# Shaping a minibinder for a thioesterase domain-containing protein

The target is a thioesterase domain-containing protein from Sordariomycetes.

Target sequence: MTQKNYTDRDDDPIERAREFLTRDDDERWRAGEWMSTLLPHLNVTSADPSAPARVTFSFTCLDHHCNRLGNLHGGAAATLFDLCTTMPLVLISKPGFWQFLGVTRNLNVSYFRPVPKGEEVVIETEAVQVGKRLATLKGVMRRKRDGEIVSICEHLKANIDPEPKI

Starting binder: GLDAQIAYLQKRMDEVLEAAGQELKELEEELARLEKEGAPESEFEKAREEHRRVQDAYEFEYKALKWMFDNLTEKKKELEAS

The predicted pose of the binder on its target:
């Protein structure tokens, strides 16, 4: 498996894309957005593309993620689920197949137990069904210390890839 | 295992770069053509918006894959250093 010829040319489109897509580093990904306060504390611990695709994360609730009671804010949990349940789809998408990752049609979160400041959780996500037009994604957030489910998410996305013309 | 996941993520990143390189190049060429032809401003603005939209989508996808790749690569380094 040798190198591809794209790097042998001055105007190599792949190298131009690489430079462009990595030039800004993580600044736009992290700074100034709701996700940017969560991402530094969210770690990917496995990423399995085998059907059904799964990605697992760890996250530790910190003070600025909490509501007034010292527990993970429901909005922050929903934001974590929105991001995390999309990752199995990112893992298997490609040109011509969910290339643009769709748009959320439903994001349903059920909260069962509080996540206090300092608690570490594991977020397990799966692409349950990925059809041509709809993708059903799921997430489960568990306390790491005892495995108890603290919340779950069902995420329905609609494909927005352009259809080939006639 | 961990090595297979990392290799898969690298392959996915390469695929995104290839697709982005081709599609963004085509959009850049369209912008250049419109400028050379003196196209109406509305046509130029439409092409610029499409270029931005496509660029933003590739950027998100690539950075998400890179995030996963970096996390798993760091995990591998930590395991090997112990």
């Amino acid at each position: 498996m040798t190198q591809k010829n794209y790097t042998d040319r001055d105007d190599d489109p792949i190298e131009r894309a690489r430079e462009f897509l990595t030039r800004d580093d993580d600044e736009r990904w992290r700074a100034g957005e709701w996700m940017s306060t969560l991402l530094p504390h969210l770690n990917v611990t496995s990423a399995d593309p085998s059907a059904p695709a799964r990605v697992t994360f760890s996250f530790t609730c910190l003070d600025h993620h909490c509501n007034r009671l010292g527990n993970l804010h429901g909005g922050a949990a929903a934001t974590l689920f929105d991001l995390c349940t999309t990752m199995p789809l990112v893992l298997i998408s490609k040109p011509g197949f969910w290339q643009f990752l769709g748009v959320t049609r439903n994001l349903n979160v059920s909260y069962f137990r509080p996540v206090p400041k300092g608690e570490e959780v594991v977020i397990e996500t799966e692409a349950v069904q990925v059809g041509k037009r709809l993708a059903t994604l799921k997430g489960v957030m568990r306390r790491k210390r005892d495995g108890e489910i603290v919340s779950i998410c069902e995420h329905l996305k609609a494909n927005i890839d352009p259809e080939p013309k006639i | 295992g961990l090595d297979a996941q990392i290799a898969y993520l690298q392959k996915r990143m390469d695929e995104v770069l290839e697709a982005a390189g081709q599609e963004l190049k085509e959009l850049e060429e369209e912008l250049a053509r419109l400028e050379k032809e003196g196209a109406p401003e509305s046509e130029f603005e439409k092409a610029r918006e499409e270029h931005r939209r496509v660029q933003d989508a590739y950027e998100f996808e690539y950075k998400a894959l890179k995030w996963m790749f970096d996390n798993l690569t760091e995990k591998k380094k930590e395991l090997e250093a112990s």

All structures and binding effects described here are computed, not measured in a laboratory.

## Leu9→Ala + Lys75→Ser

What happens when a side chain shrinks on each of the binder's helices? Predicted binding is far weaker, and the starting binder remains the parent sequence. Leu9 only grazes target Ala47 and Leu91, while Lys75 hydrogen-bonds to the backbone of target Thr45. Serine may be too short for that bond, but the variant cannot be placed reliably, and either swap could be responsible.

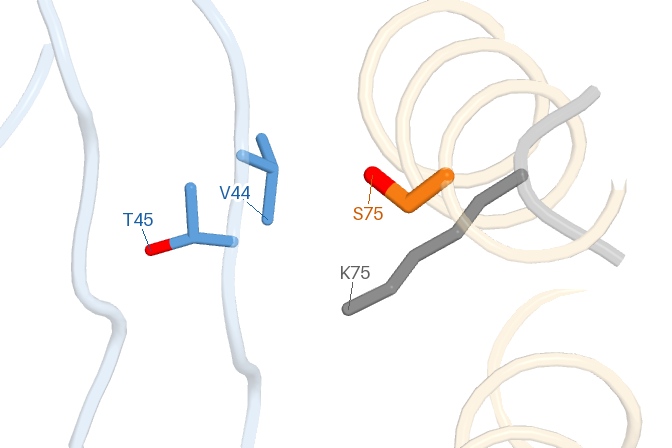
Lys75→Ser near target Val44 and Thr45, with the old side chain gray, the new one orange and target residues blue. The close-ups each come from a single predicted structure, whose polar contacts are dashed; the discussion ignores those that don't recur across predictions.

## Gly21→Phe

Does adding an aromatic ring to the binder's first helix matter? The modelled interaction is about the same, so glycine stays. Phenylalanine rests against target Pro13, which glycine hardly reaches, but the binder loses salt bridges to target Arg16 and Arg28. New packing and lost charge pairing may cancel out.

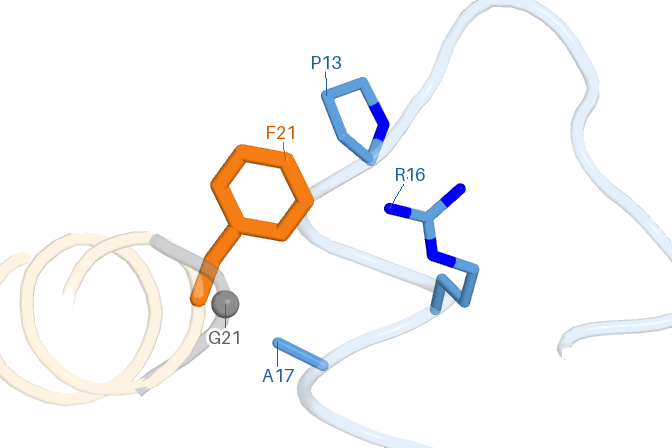
Gly21→Phe beside target Pro13, Arg16 and Ala17.

## Arg12→Glu + Tyr58→Trp

How does the binder respond to a reversed charge and a larger ring? It underperforms badly in silico, and both swaps are dropped. Arg12 hydrogen-bonds to the target backbone at Val90, Leu91 and Ser93, and to the Ser93 side chain; glutamate merely brushes this region. On the second helix, tryptophan trades Tyr58's hydrogen bond to target Gln99 for packing against target Leu21, Pro95 and Gln99. Lost hydrogen bonds are a plausible cause, though this step cannot separate the swaps.

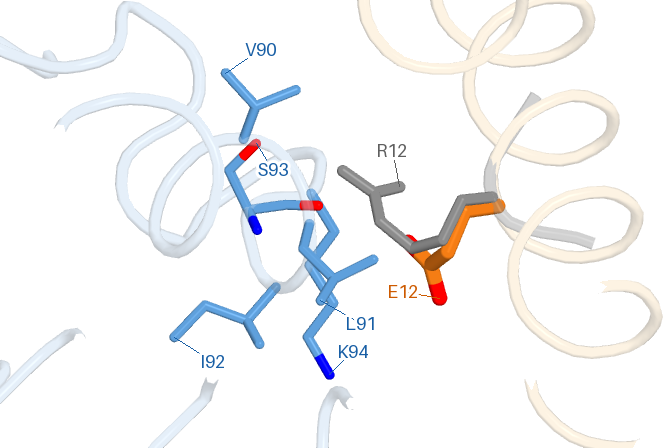
Arg12→Glu beside target residues Val90 through Lys94.

## Tyr58→Ser + Lys75→Leu

Can serine and leucine stand in on the binder's second helix? The result is a large predicted loss, leaving the parent sequence unchanged. Serine probably cannot span Tyr58's distance to target Gln99, and leucine's side chain cannot donate Lys75's hydrogen bond to target Thr45. With no dependable model of the complex, both explanations are tentative.

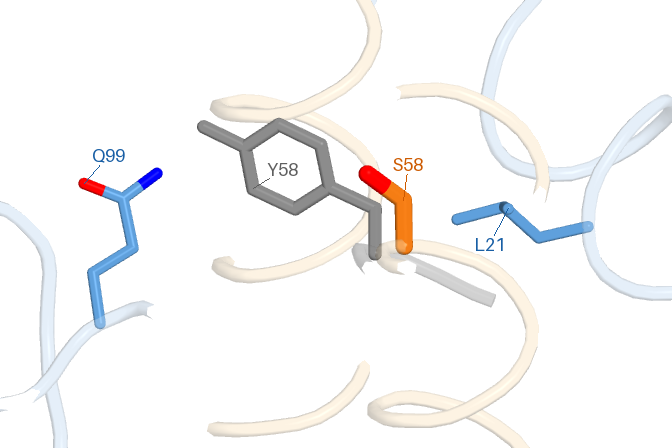
Tyr58→Ser laid onto the earlier design's pose, near target Leu21 and Gln99.

## Gln55→Met + Met68→Leu

What if the second helix gains one methionine and loses another? Predicted binding is weaker, so neither swap is kept. Binder residue 55 lies against target Phe20 either way. Met68, however, reaches target Val44, Val55, Met87, Val90 and Leu91, whereas leucine retains only Val44 and Met87. A flexible, unbranched chain may fill this hydrophobic patch better, although that swap is not tested alone.

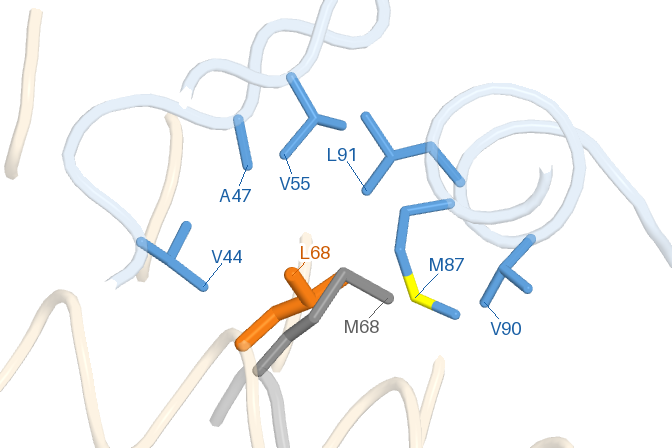
Met68→Leu among target Val44, Val55, Met87, Val90 and Leu91.

## Arg12→Trp + Asn71→Ile

How do hydrophobic replacements fare at these polar binder positions? The modelled interaction gets much weaker, and the pair is discarded. Arg12 bonds to the target backbone around Leu91, and Asn71 to that of target Val44. Tryptophan offers fewer hydrogen-bond donors than arginine, and isoleucine's side chain has none. That may explain the loss, but the variant's placement is uncertain.

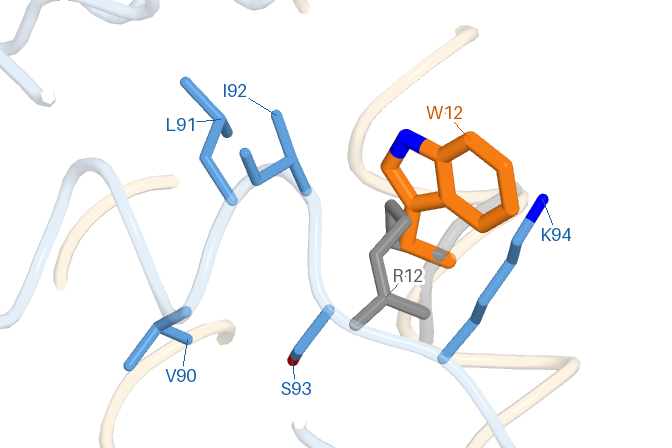
Arg12→Trp superimposed on the earlier design's pose, with target Val90 through Lys94.

## Tyr8→Glu + Tyr62→Glu

What follows when a tyrosine on each helix becomes an acid? A large predicted loss follows, so both tyrosines stay. Tyr8 packs against target Pro49 and Leu91 and hydrogen-bonds to the latter's backbone, while Tyr62 lies on target Leu21 and Thr22. No trustworthy bound arrangement emerges, but charged glutamate is presumably a poor substitute for those broad rings.

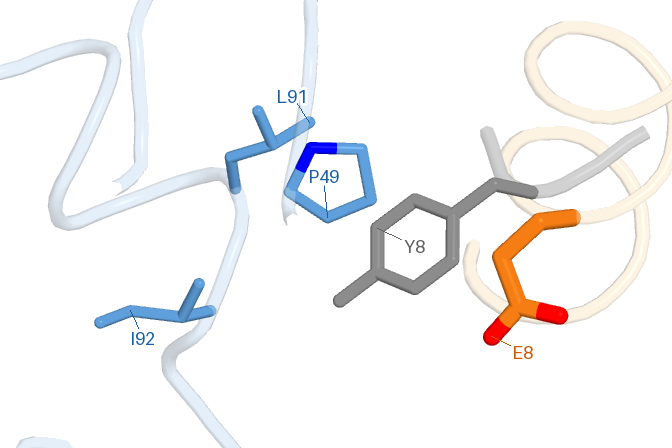
Tyr8→Glu overlaid on the earlier design's pose, near target Pro49, Leu91 and Ile92.

## Glu28→Asp + Leu65→Asp

Can aspartate replace both an acid and a hydrophobic residue? This variant underperforms by a wide margin in silico and is set aside. Binder residue 28 keeps its salt bridge to target Arg16, but residue 65 nearly loses touch with target Val90. Putting a charge beside that nonpolar side chain seems the likelier cause.

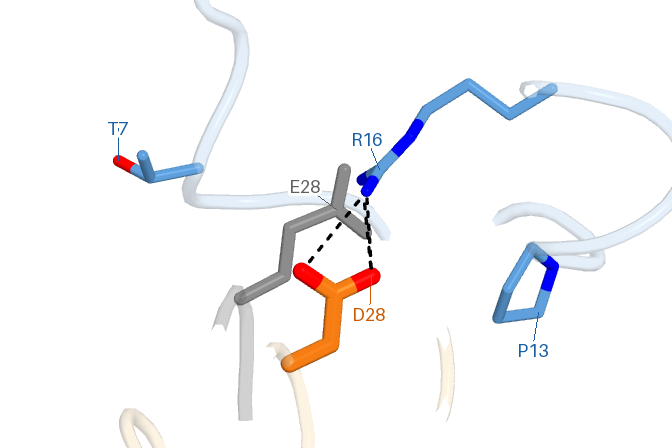
Glu28→Asp with target Thr7, Pro13 and Arg16.

## Lys63→His

What does histidine do midway along the second helix? Predicted binding is essentially unchanged, and lysine is retained. Both side chains lean on target Trp29, and histidine adds a hydrogen bond to the backbone of target Leu21. An extra bond need not help, perhaps because it replaces one to water.

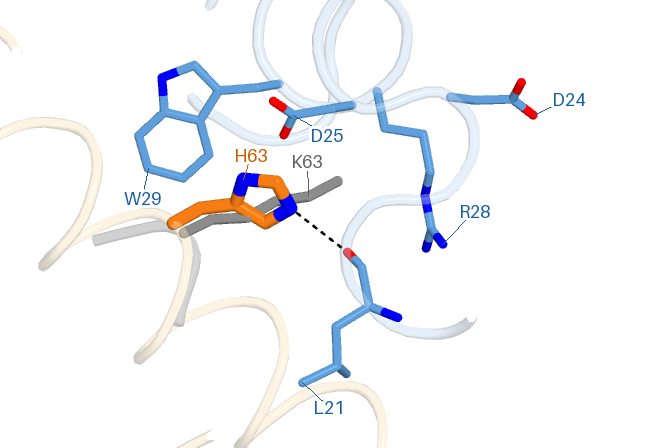
Lys63→His near target Leu21, Arg28 and Trp29.

## Asn71→Thr

Is one small polar residue as good as another? Here predicted binding is far weaker, so asparagine stays. Binder Asn71 sits against target Asn43 and Val44 and hydrogen-bonds to the Val44 backbone. The threonine variant has no reliably modelled position, but its shorter, branched side chain may be unable to reproduce the amide's geometry.

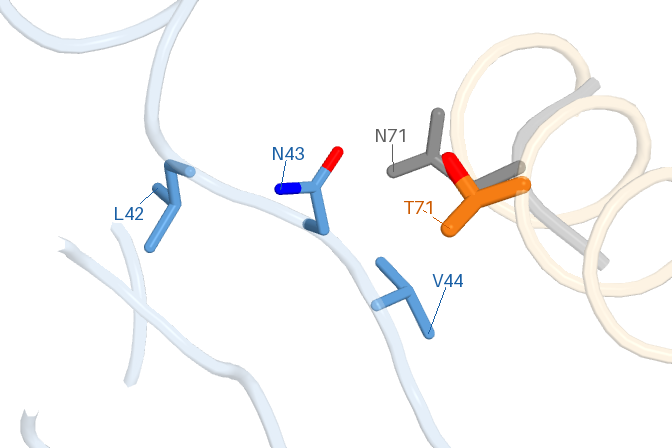
Asn71→Thr beside target Leu42, Asn43 and Val44.

## Lys63→Tyr + Trp67→Ile

What if the binder gains a ring at one position and loses one a turn later? The modelled interaction gets weaker, and the parent sequence stands. Trp67 nestles among target Leu39, Leu42, Val44, Phe57, Leu83 and Met87; isoleucine only skims Leu39. Binder residue 63 meanwhile shifts from target Trp29 to Thr22. Vacating the hydrophobic pocket probably matters more, although both swaps may contribute.

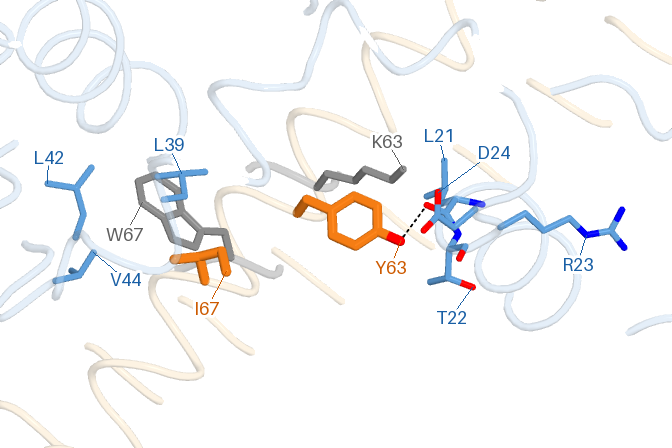
Lys63→Tyr + Trp67→Ile with target Leu21, Thr22, Leu39, Leu42 and Val44.

## Arg12→Glu

What does this charge reversal do by itself? It brings a large predicted loss and is rejected, showing that the earlier tryptophan partner is not needed for such a drop. The hydrogen bonds to target Val90, Leu91 and Ser93 vanish, leaving faint contact with Leu91. Backbone carbonyls need donors, which arginine supplies and glutamate does not, a likely reason for the difference.

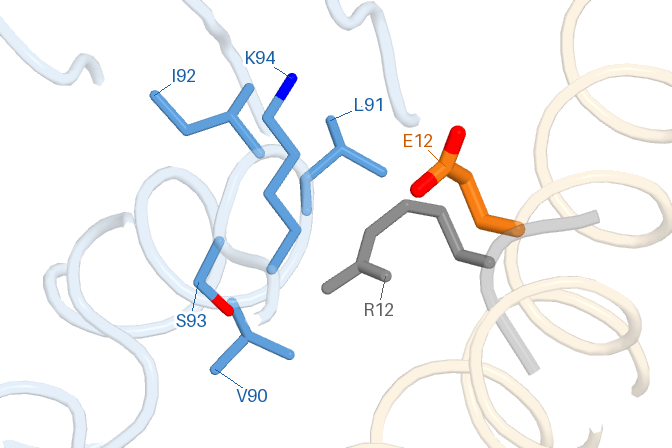
Arg12→Glu facing target Val90, Leu91, Ile92, Ser93 and Lys94.

## Glu61→Ile

What happens when an acid on the second helix turns hydrophobic? The variant outperforms the parent sequence in silico and takes its place. Glu61 hydrogen-bonds to target Ser93, whereas isoleucine packs against target Leu101. Nonpolar contact may be worth more here than a bond that requires stripping water from a charge.

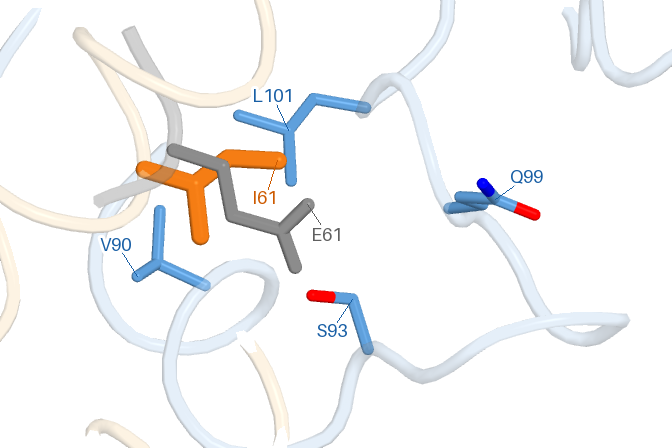
Glu61→Ile among target Val90, Ser93, Gln99 and Leu101.

## Val16→Thr + Glu59→Trp

With Ile61 in place, how do threonine on the first helix and tryptophan on the second fare? Predicted binding is stronger, and both join the parent sequence. Val16 scarcely meets target Leu21, and threonine makes no lasting target contact. Binder residue 59 exchanges a salt bridge to target Arg23 for packing against target Phe20, Glu27 and Arg28. The broad indole ring is the more plausible source of the gain, but neither swap is tested separately.

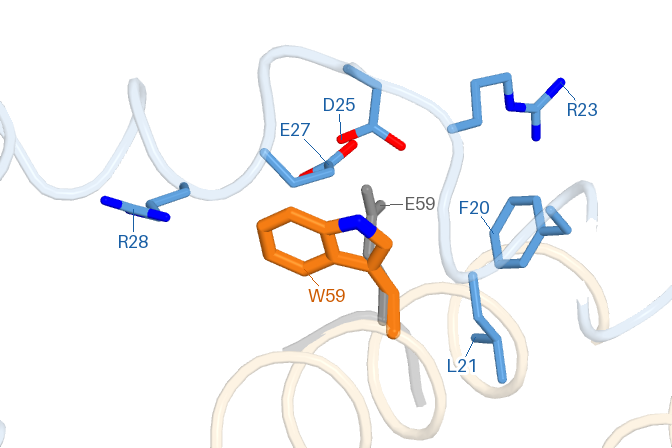
Glu59→Trp near target Phe20, Arg23, Glu27 and Arg28.

## Glu23→Gln

Does neutralizing this first-helix acid make a difference? The modelled interaction holds level, and the swap is not carried forward. Glutamate has no consistent partner on the target, while glutamine hydrogen-bonds to target Gln99. That residue lies in a loop, where mobility might limit the bond's value.

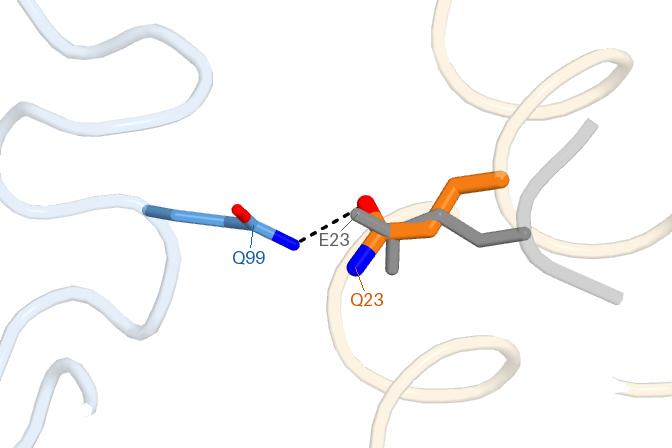
Glu23→Gln with target Gln99.

## Leu17→Ile

What about moving a side-chain branch on the first helix? There is no appreciable predicted gain or loss, so leucine remains. Leu17 touches target Arg18 and Leu21, while isoleucine keeps only Arg18, suggesting that this particular contact with Leu21 is dispensable.

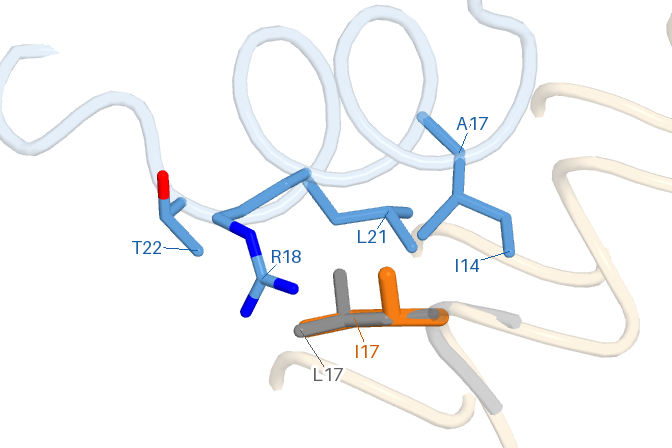
Leu17→Ile beside target Ile14, Arg18 and Leu21.

## Glu28→Leu

How much does the charge at binder position 28 matter? Predicted binding stays about the same without it, and the parent sequence is kept. Leucine gives up the salt bridge and makes only glancing contact with target Arg16, so that pairing appears to contribute little.

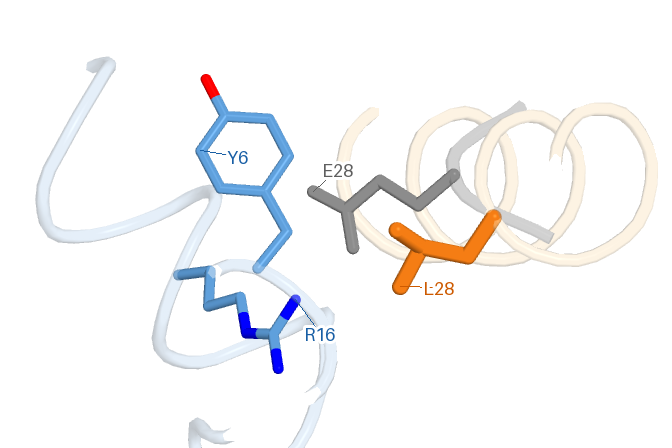
Glu28→Leu near target Tyr6 and Arg16, with the old binder laid onto the new pose.

## Glu28→Trp

And what does a large ring do at the same position? It roughly matches the parent sequence in silico and is not adopted. Tryptophan replaces the salt bridge with packing against target Tyr6, Arg9, Pro13 and Arg16. The contacts alone do not explain why this wider coverage brings no benefit.

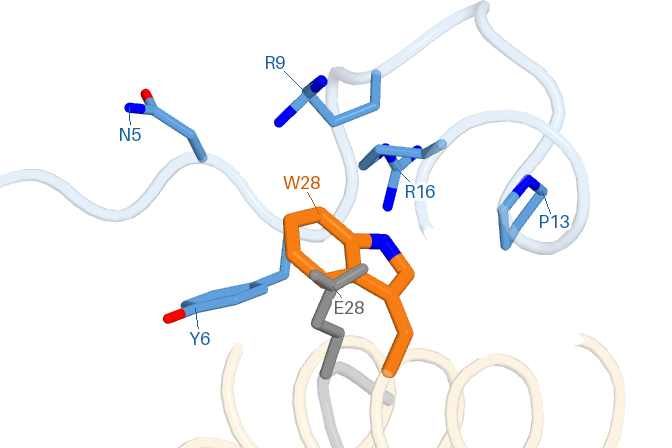
Glu28→Trp among target Tyr6, Arg9, Pro13 and Arg16.

## What this target wants from a binder

The best design carries Val16→Thr + Glu59→Trp + Glu61→Ile. Its predicted binding is far stronger than the starting binder's, and its interface is modelled with confidence.

Final binder: GLDAQIAYLQKRMDETLEAAGQELKELEEELARLEKEGAPESEFEKAREEHRRVQDAYWFIYKALKWMFDNLTEKKKELEAS

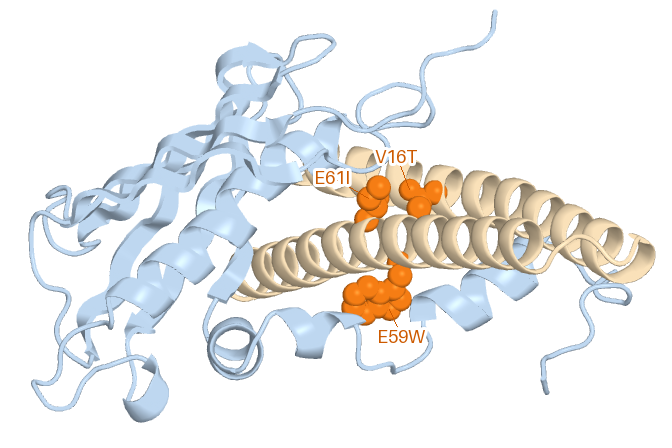
The whole final complex, with the target pale blue, the binder pale orange and side chains that differ from the start as orange spheres.

The predictions favor well-placed hydrogen bonds to the target backbone. Single swaps support arginine at binder position 12, facing target Val90, Leu91 and Ser93, and asparagine at 71, facing target Val44.

They also favor a hydrophobic face on the binder's second helix. Isoleucine at 61, against target Leu101, has direct support. Paired swaps suggest large aromatics at 59 and 67, leucine at 65 and flexible methionine at 68, and argue more tentatively for keeping binder Tyr8, Tyr58, Tyr62 and Lys75.

The predictions disfavor an acid at binder position 12, threonine at 71 and, probably, smaller or charged residues against the target's hydrophobic patch. The single swaps tried at binder positions 17, 21, 23, 28 and 63 leave predicted binding about the same, even when they add contacts.